# Tuning a minibinder against a Streptomycetaceae carrier domain

Target sequence: MLTELKQHVARRLGLTPEEVFDGRPLSAVLVASPTAINSIDLLDAFAGALADTGFDDDVELPTMTLDHTAEDVVQALGRQLAPTAS

Starting binder sequence: NLSPEEKRKEYLKLFKEIIAYLKESAEEMKRKYEEVLSRPDASEEEIEDYKFLFHAPDDVIDFINRKIKSGEVDESDAKRTVRIHRYFLRMIQ

The predicted pose of the binder on its target:
């Protein structure tokens, strides 16, 4: 489930999952992305990936800064997808 | 009961209302960022946080304008745009 989410985030950013989820801060991911123009495009990539995986209505985008990693964001999303919905 | 064209007009109206709000917010965020830059004791972390807030209204406006220009104004686009706008509103609190 989270693996699919990560794949869609990376696809929307024009990068491989390994390039997005390699532990560097989101500021570095933004610079590396050929598709993202600004930090809002990062937020849209995550929002779009949620829609791609069918969880759009069930989750809020977590608070994030450009000092966070993409993994931090996905784990925060994963906590919202945890068993309270089952 | 709204036709696809009527829904599109409603979404465009929503996008324009969000842009108008963001334009007013941008002036306030610019003042806050300039204030942080003028402080000799401001940390690099504090400057970077306010740099994000300073650019965020303009970046969201640019994002929405790109959707309008490309014709990406359907229900999915509107939901994502509202979600991003709400995220920004939480960040400036």
């Amino acid at each position: 489930m989270l693996t699919e989410l990560k794949q869609h985030v990376a696809r929307r950013l024009g990068l491989t999952p390994e390039e997005v989820f390699d532990g560097r801060p989101l500021s570095a991911v933004l610079v590396a992305s050929p598709t993202a123009i600004n930090s809002i495009d990062l937020l849209d990539a995550f929002a779009g990936a949620l829609a791609d995986t069918g969880f759009d209505d069930d989750v809020e985008l977590p608070t994030m800064t450009l000092d966070h990693t993409a993994e931090d964001v996905v784990q925060a999303l994963g906590r919202q997808l945890a068993p309270t919905a089952s | 009961n709204l036709s696809p064209e009527e829904k599109r007009k409603e979404y465009l109206k929503l996008f324009k209302e969000i842009i108008a709000y963001l334009k007013e917010s941008a002036e306030e965020m610019k003042r806050k960022y300039e204030e942080v830059l003028s402080r000799p004791d401001a940390s690099e972390e504090e400057i970077e946080d306010y740099k994000f807030l300073f650019h965020a209204p303009d970046d969201v406006i640019d994002f929405i304008n790109r959707k309008i220009k490309s014709g990406e104004v359907d229900e999915s686009d509107a939901k994502r745009t509202v979600r991003i706008h709400r995220y920004f509103l939480r960040m400036i609190q």

The target was a carrier domain-containing protein from Streptomycetaceae, or possibly one domain of it. Its site combined hydrophobic residues, including I40, L43, A47 and L61, with the acids D41, D44, D56, D57, E60 and D67. The 93-residue minibinder met this surface with its second and third helices.

All structures and binding outcomes here were computed predictions, and none was measured in an experiment. Each step made substitutions in the running best binder and was compared with it.

## 1. V60M and Y87W

With V60M and Y87W, predicted affinity rose sharply. Methionine lay against target I40, as valine had. Tryptophan kept tyrosine's contact with target L43, added L61, and hydrogen-bonded to the backbone of P62 instead of M64. The larger ring may have covered this hydrophobic patch better, though methionine could share the credit. Both substitutions were carried forward.

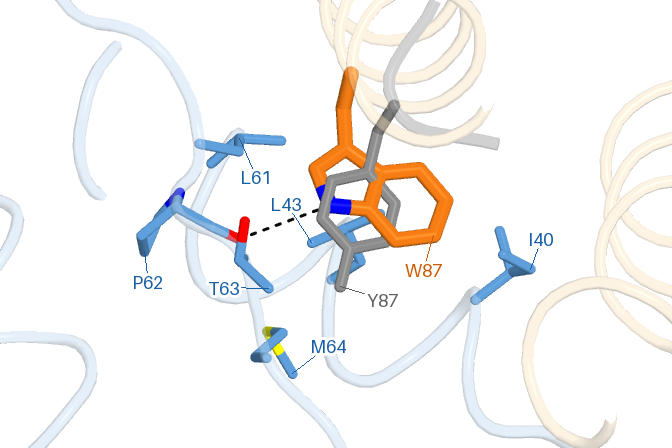
Y87W near target L43, L61, P62 and M64, with the old side chain gray, the new one orange and target residues blue. Throughout, dashed lines are the polar contacts of just the one model drawn; a bond that most other predictions lack is treated as absent in the text.

## 2. M60R, I84L, R86Q and R90M

Combining M60R, I84L, R86Q and R90M weakened the modelled interaction. Binder positions 86 and 90 lost their salt bridges to target E60, leucine 84 no longer reached target I40, and arginine 60 brought a charge beside that hydrophobic residue. The whole binder also shifted. Any of these changes could have contributed, and none was kept.

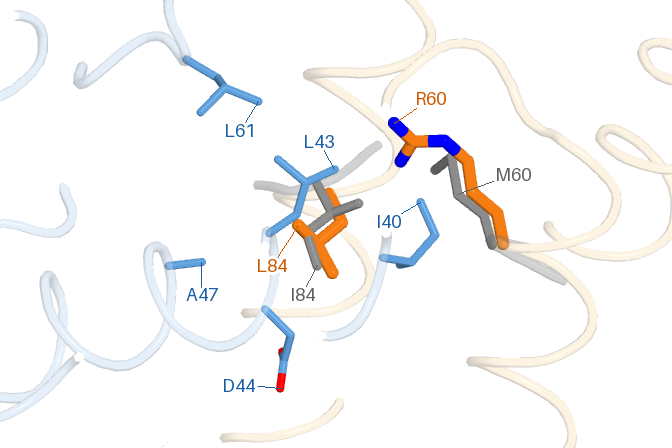
I84L and M60R with target I40, L43 and D44.

## 3. F63R and R83Y

Computed binding went down after F63R and R83Y. Arginine 63 formed a salt bridge with target D44 but gave up phenylalanine's packing against I40. Tyrosine 83 reached target A47 and hydrogen-bonded to the backbone of V59 and L61, losing D56. The new contacts apparently did not repay the lost ones, and the pair was dropped.

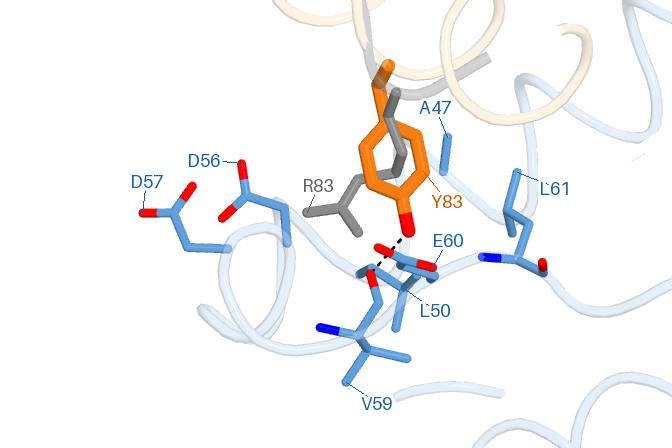
R83Y among target A47, D56, V59 and L61.

## 4. K79H and I84F

K79H and I84F lowered predicted affinity. Histidine 79 lost a marginal contact with target D56. Phenylalanine 84 retained target I40, L43 and D44 while adding A47 and L61, so touching more of the target was no guarantee of improvement. The ring may have been too bulky, or lysine's charge may have mattered. The running best stood.

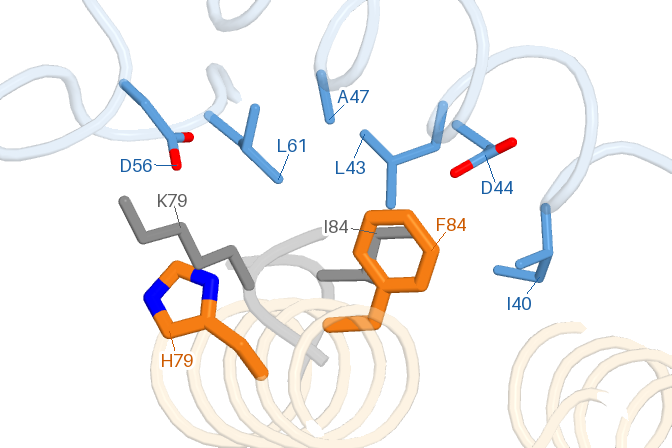
I84F and K79H with target I40, L43, A47 and D56.

## 5. D77Q and R83K

D77Q together with R83K made the modelled interaction stronger. Lysine 83 reproduced arginine's contacts, including hydrogen bonds to the target backbone at D56 and V59. Glutamine 77 grazed target D44, whereas aspartate had made no lasting contact. Removing a negative charge near that acid may have helped, but the effects were not separated. Both joined the running best.

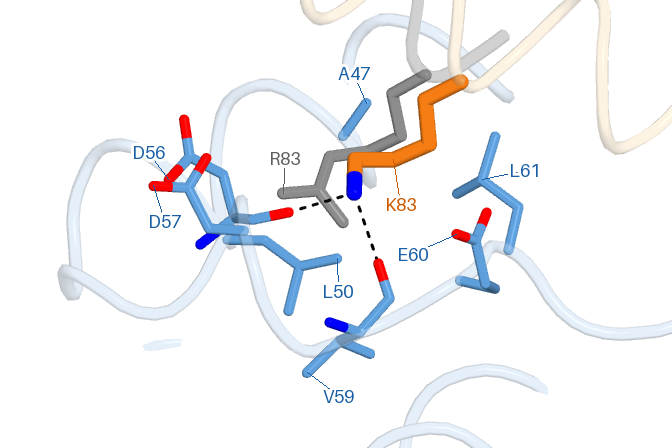
R83K beside target D56, V59 and L61.

## 6. F52L and D62N

After F52L and D62N, computed binding was about the same. Leucine 52 kept target T65 but lost S39 and L66, and position 62 traded its hydrogen bond to target N38 for a faint touch. Binder Q77 gained a hydrogen bond to target D44, so the losses were perhaps minor or offset. Neither substitution was retained.

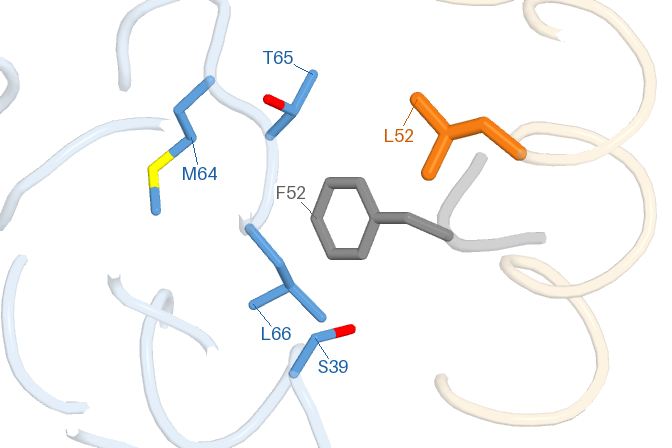
F52L near target S39, T65 and L66.

## 7. W87F

Predicted affinity fell with W87F alone. Phenylalanine rested against target L43, L61, P62 and M64, but it lacked the ring NH that tryptophan had offered the P62 backbone. The contacts did not settle whether that bond or the fit of the ring was responsible. Tryptophan stayed.

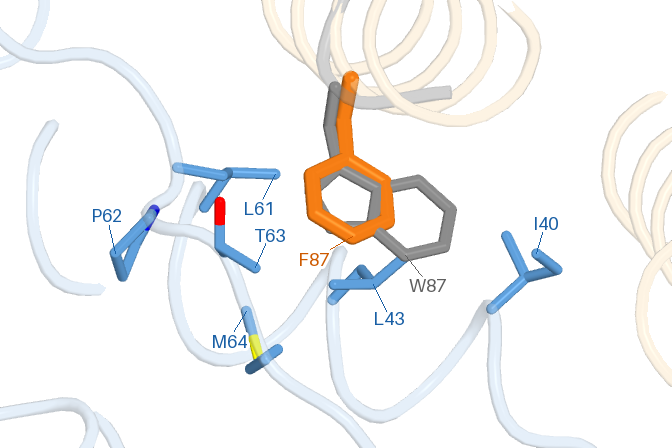
W87F with target L43, L61, P62 and M64.

## 8. D59V and R66A

The modelled interaction got weaker with D59V and R66A. Valine 59 still touched target N38 and I40, but the backbone hydrogen bond to N38 disappeared. Alanine 66 was too short to keep arginine's contact with target I37 or its salt bridge to D41. Either loss could have mattered, and both substitutions were discarded.

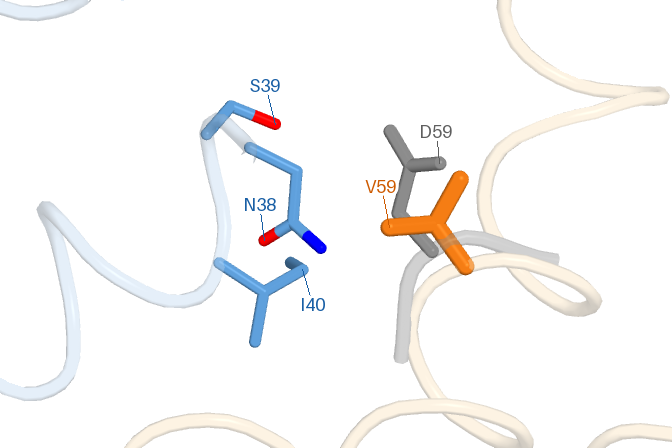
D59V beside target N38, S39 and I40.

## 9. D49G

D49G left predicted affinity essentially level. Aspartate had sat close to target D67, a like charge, while glycine made no stable contact. Relieving that repulsion was apparently not enough, or glycine's poor suitability for a helix cancelled the benefit. The running best was unchanged.

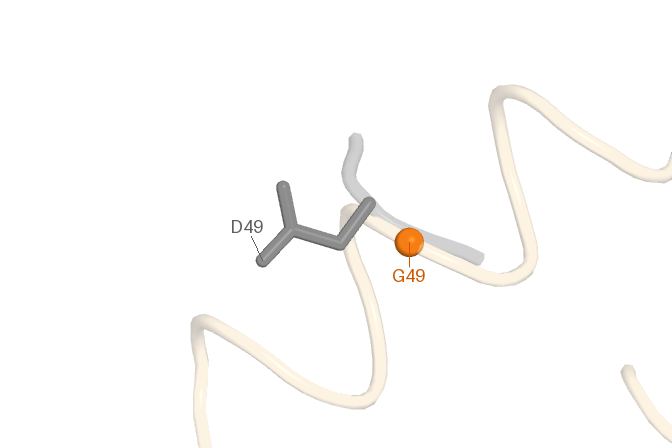
D49G, with the old binder laid onto the new pose and no target residue close enough to draw.

## 10. F52V and D62S

With F52V and D62S, computed binding held steady. Valine 52 lost the packing against target S39, T65 and L66, and serine 62 only brushed target N38, where aspartate had formed a hydrogen bond. As in step 6, neither original side chain seemed essential. The pair was set aside.

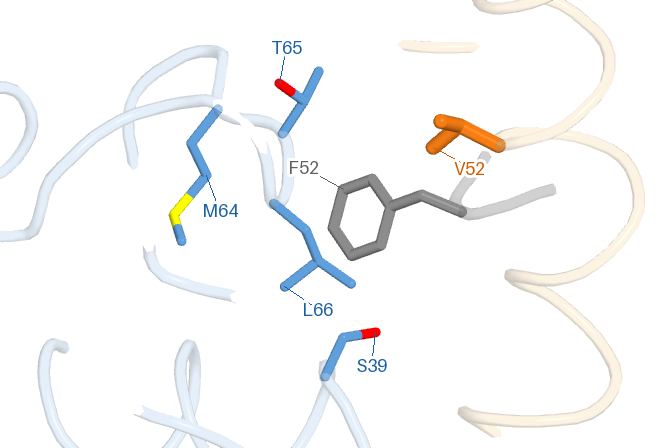
F52V with target S39, T65 and L66.

## 11. R66E

The charge reversal R66E made little difference to the modelled interaction and was not kept. The contact with target I37 and the salt bridge to D41 both vanished, while binder W87 picked up target M64. This tolerance suggested that D59V had been the costlier half of step 8.

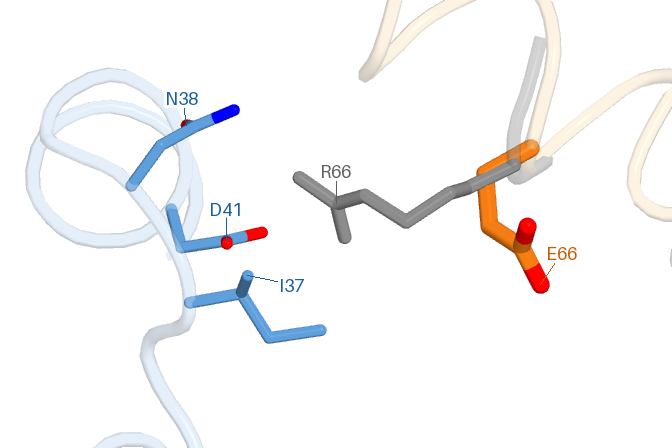
R66E near target I37, N38 and D41.

## 12. M60F and R80H

Predicted affinity hardly moved under M60F and R80H. Phenylalanine 60 took over methionine's contact with target I40. Histidine 80 replaced the salt bridge to target D44 with a hydrogen bond, reached G48, and no longer set a like charge beside R12. Gains and losses may have balanced, and neither substitution went forward.

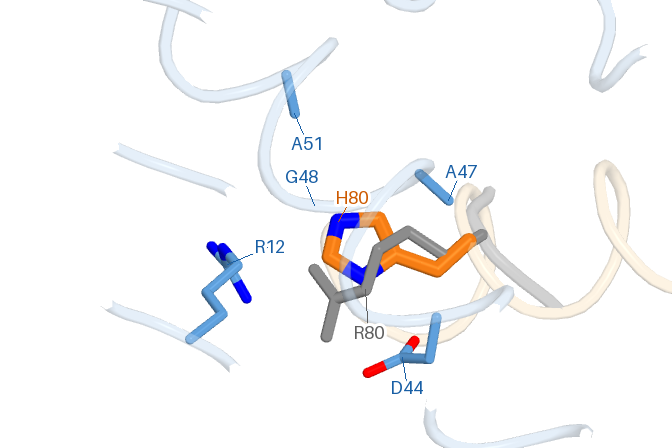
R80H among target R12, D44, A47 and G48.

## 13. D49K

Computed binding went up with D49K, which entered the running best. Lysine removed the like-charge pairing with target D67 but only skimmed T65. Since glycine had removed the same acid without benefit, lysine probably added something, perhaps longer-range attraction to the acidic surface or better support for the helix.

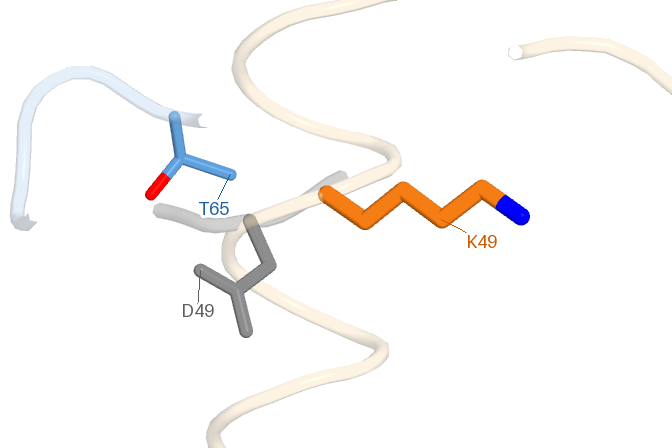
D49K near target T65, with the old binder laid onto the new pose.

## 14. R8K, E48K, M60L and W87F

R8K, E48K, M60L and W87F together reduced predicted affinity. Binder position 8 stayed off the interface, lysine 48 turned repulsion from target D67 into a salt bridge, and leucine 60 still met target I40. Phenylalanine 87 again lacked the bond to target P62 and, given step 7, was the likeliest cause. All four were dropped.

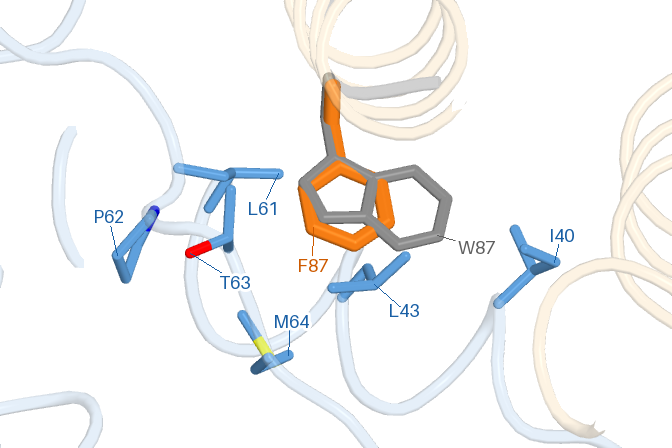
W87F among target L43, L61, P62, T63 and M64.

## 15. E44K and W87L

E44K with W87L left the modelled interaction much as it was, and the running best remained. Lysine 44 came just within reach of target D67. Leucine 87 kept target L43 and L61 and added T63, without the bond to P62. That bond therefore looked dispensable, and phenylalanine's problem may have been shape, although lysine 44 could have masked a cost.

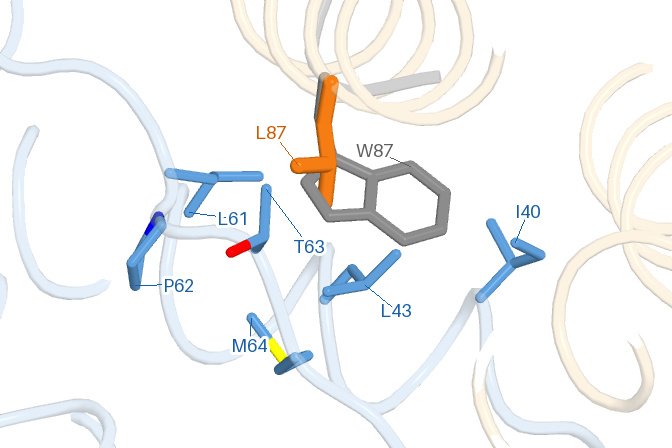
W87L beside target L43, L61 and T63.

## 16. E44K, A56F, D62A and W87L

The combination of E44K, A56F, D62A and W87L raised predicted affinity. Binder positions 44 and 87 behaved as in step 15, pointing to the other two substitutions as the difference. Phenylalanine 56 settled against target I40, which alanine had scarcely reached, while alanine 62 gave up the hydrogen bond to target N38. Better burial of I40 was a plausible reason, though A56F was never tried alone. All four were carried forward.

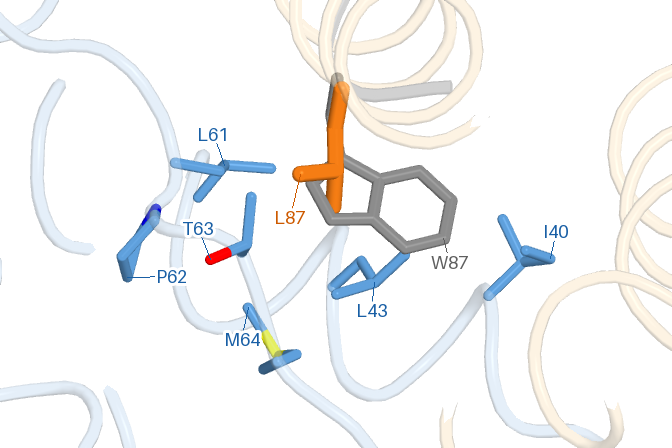
W87L with target I40, L43, L61 and T63.

## 17. E48R

E48R brought no real change in computed binding and was not adopted. Arginine kept glutamate's contacts with target T65 and D67 and added a salt bridge to D67. Meanwhile binder K79 lost its bridge to target D57, possibly cancelling the gain.

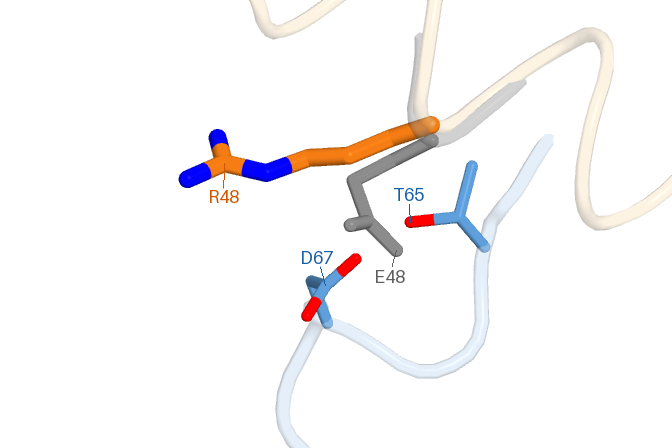
E48R next to target T65 and D67.

## 18. R80N

With R80N, predicted affinity stayed about where it was. Asparagine still touched target A47, but both the salt bridge to D44 and the like-charge pairing with R12 were gone. Arginine's attraction and repulsion may have roughly offset each other. The running best kept R80.

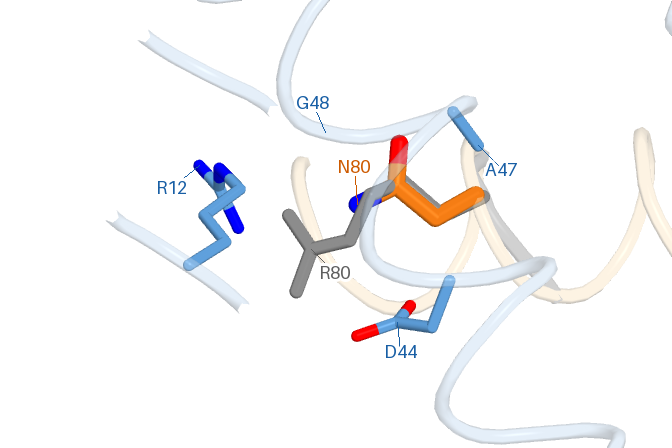
R80N near target R12, D44 and A47.

## The final design

The best design overall came from step 16, with predicted affinity far above that of the start. It differed from the starting binder by E44K, D49K, A56F, V60M, D62A, D77Q, R83K and Y87L, and its interface was predicted with confidence.

Final binder sequence: NLSPEEKRKEYLKLFKEIIAYLKESAEEMKRKYEEVLSRPDASKEEIEKYKFLFHFPDDMIAFINRKIKSGEVDESQAKRTVKIHRLFLRMIQ

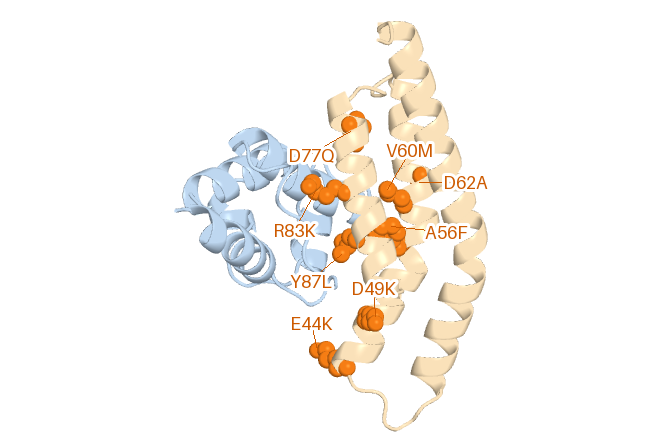
The final complex, with the target pale blue, the binder pale orange and side chains that differ from the start as orange spheres.

## What this target wants from a binder

The predictions favored a hydrophobic center, with binder F56, M60, F63 and I84 gathered around target I40, and tryptophan or leucine at binder position 87 against target L43 and L61. Polar contacts flanked it: binder D59 hydrogen-bonded to target N38 and S39, binder K83 and R90 to the target backbone at D56, V59 and L61, and binder R86 paired with target E60.

Around the edge, the predictions leaned toward fewer acids on the binder, most clearly with lysine at 49 and possibly with glutamine at 77. Individual salt bridges were less decisive, since adding one at binder position 48 or removing one at 66 or 80 changed little. Binder positions 52 and 62 also tolerated smaller or neutral side chains.

The clearest thing to avoid in the binder was phenylalanine at 87. Computed binding also fell in variants with arginine at 60 or 63, leucine or phenylalanine at 84, tyrosine at 83, valine at 59, or neutral residues at 86 and 90, although each of these was tried only alongside other substitutions.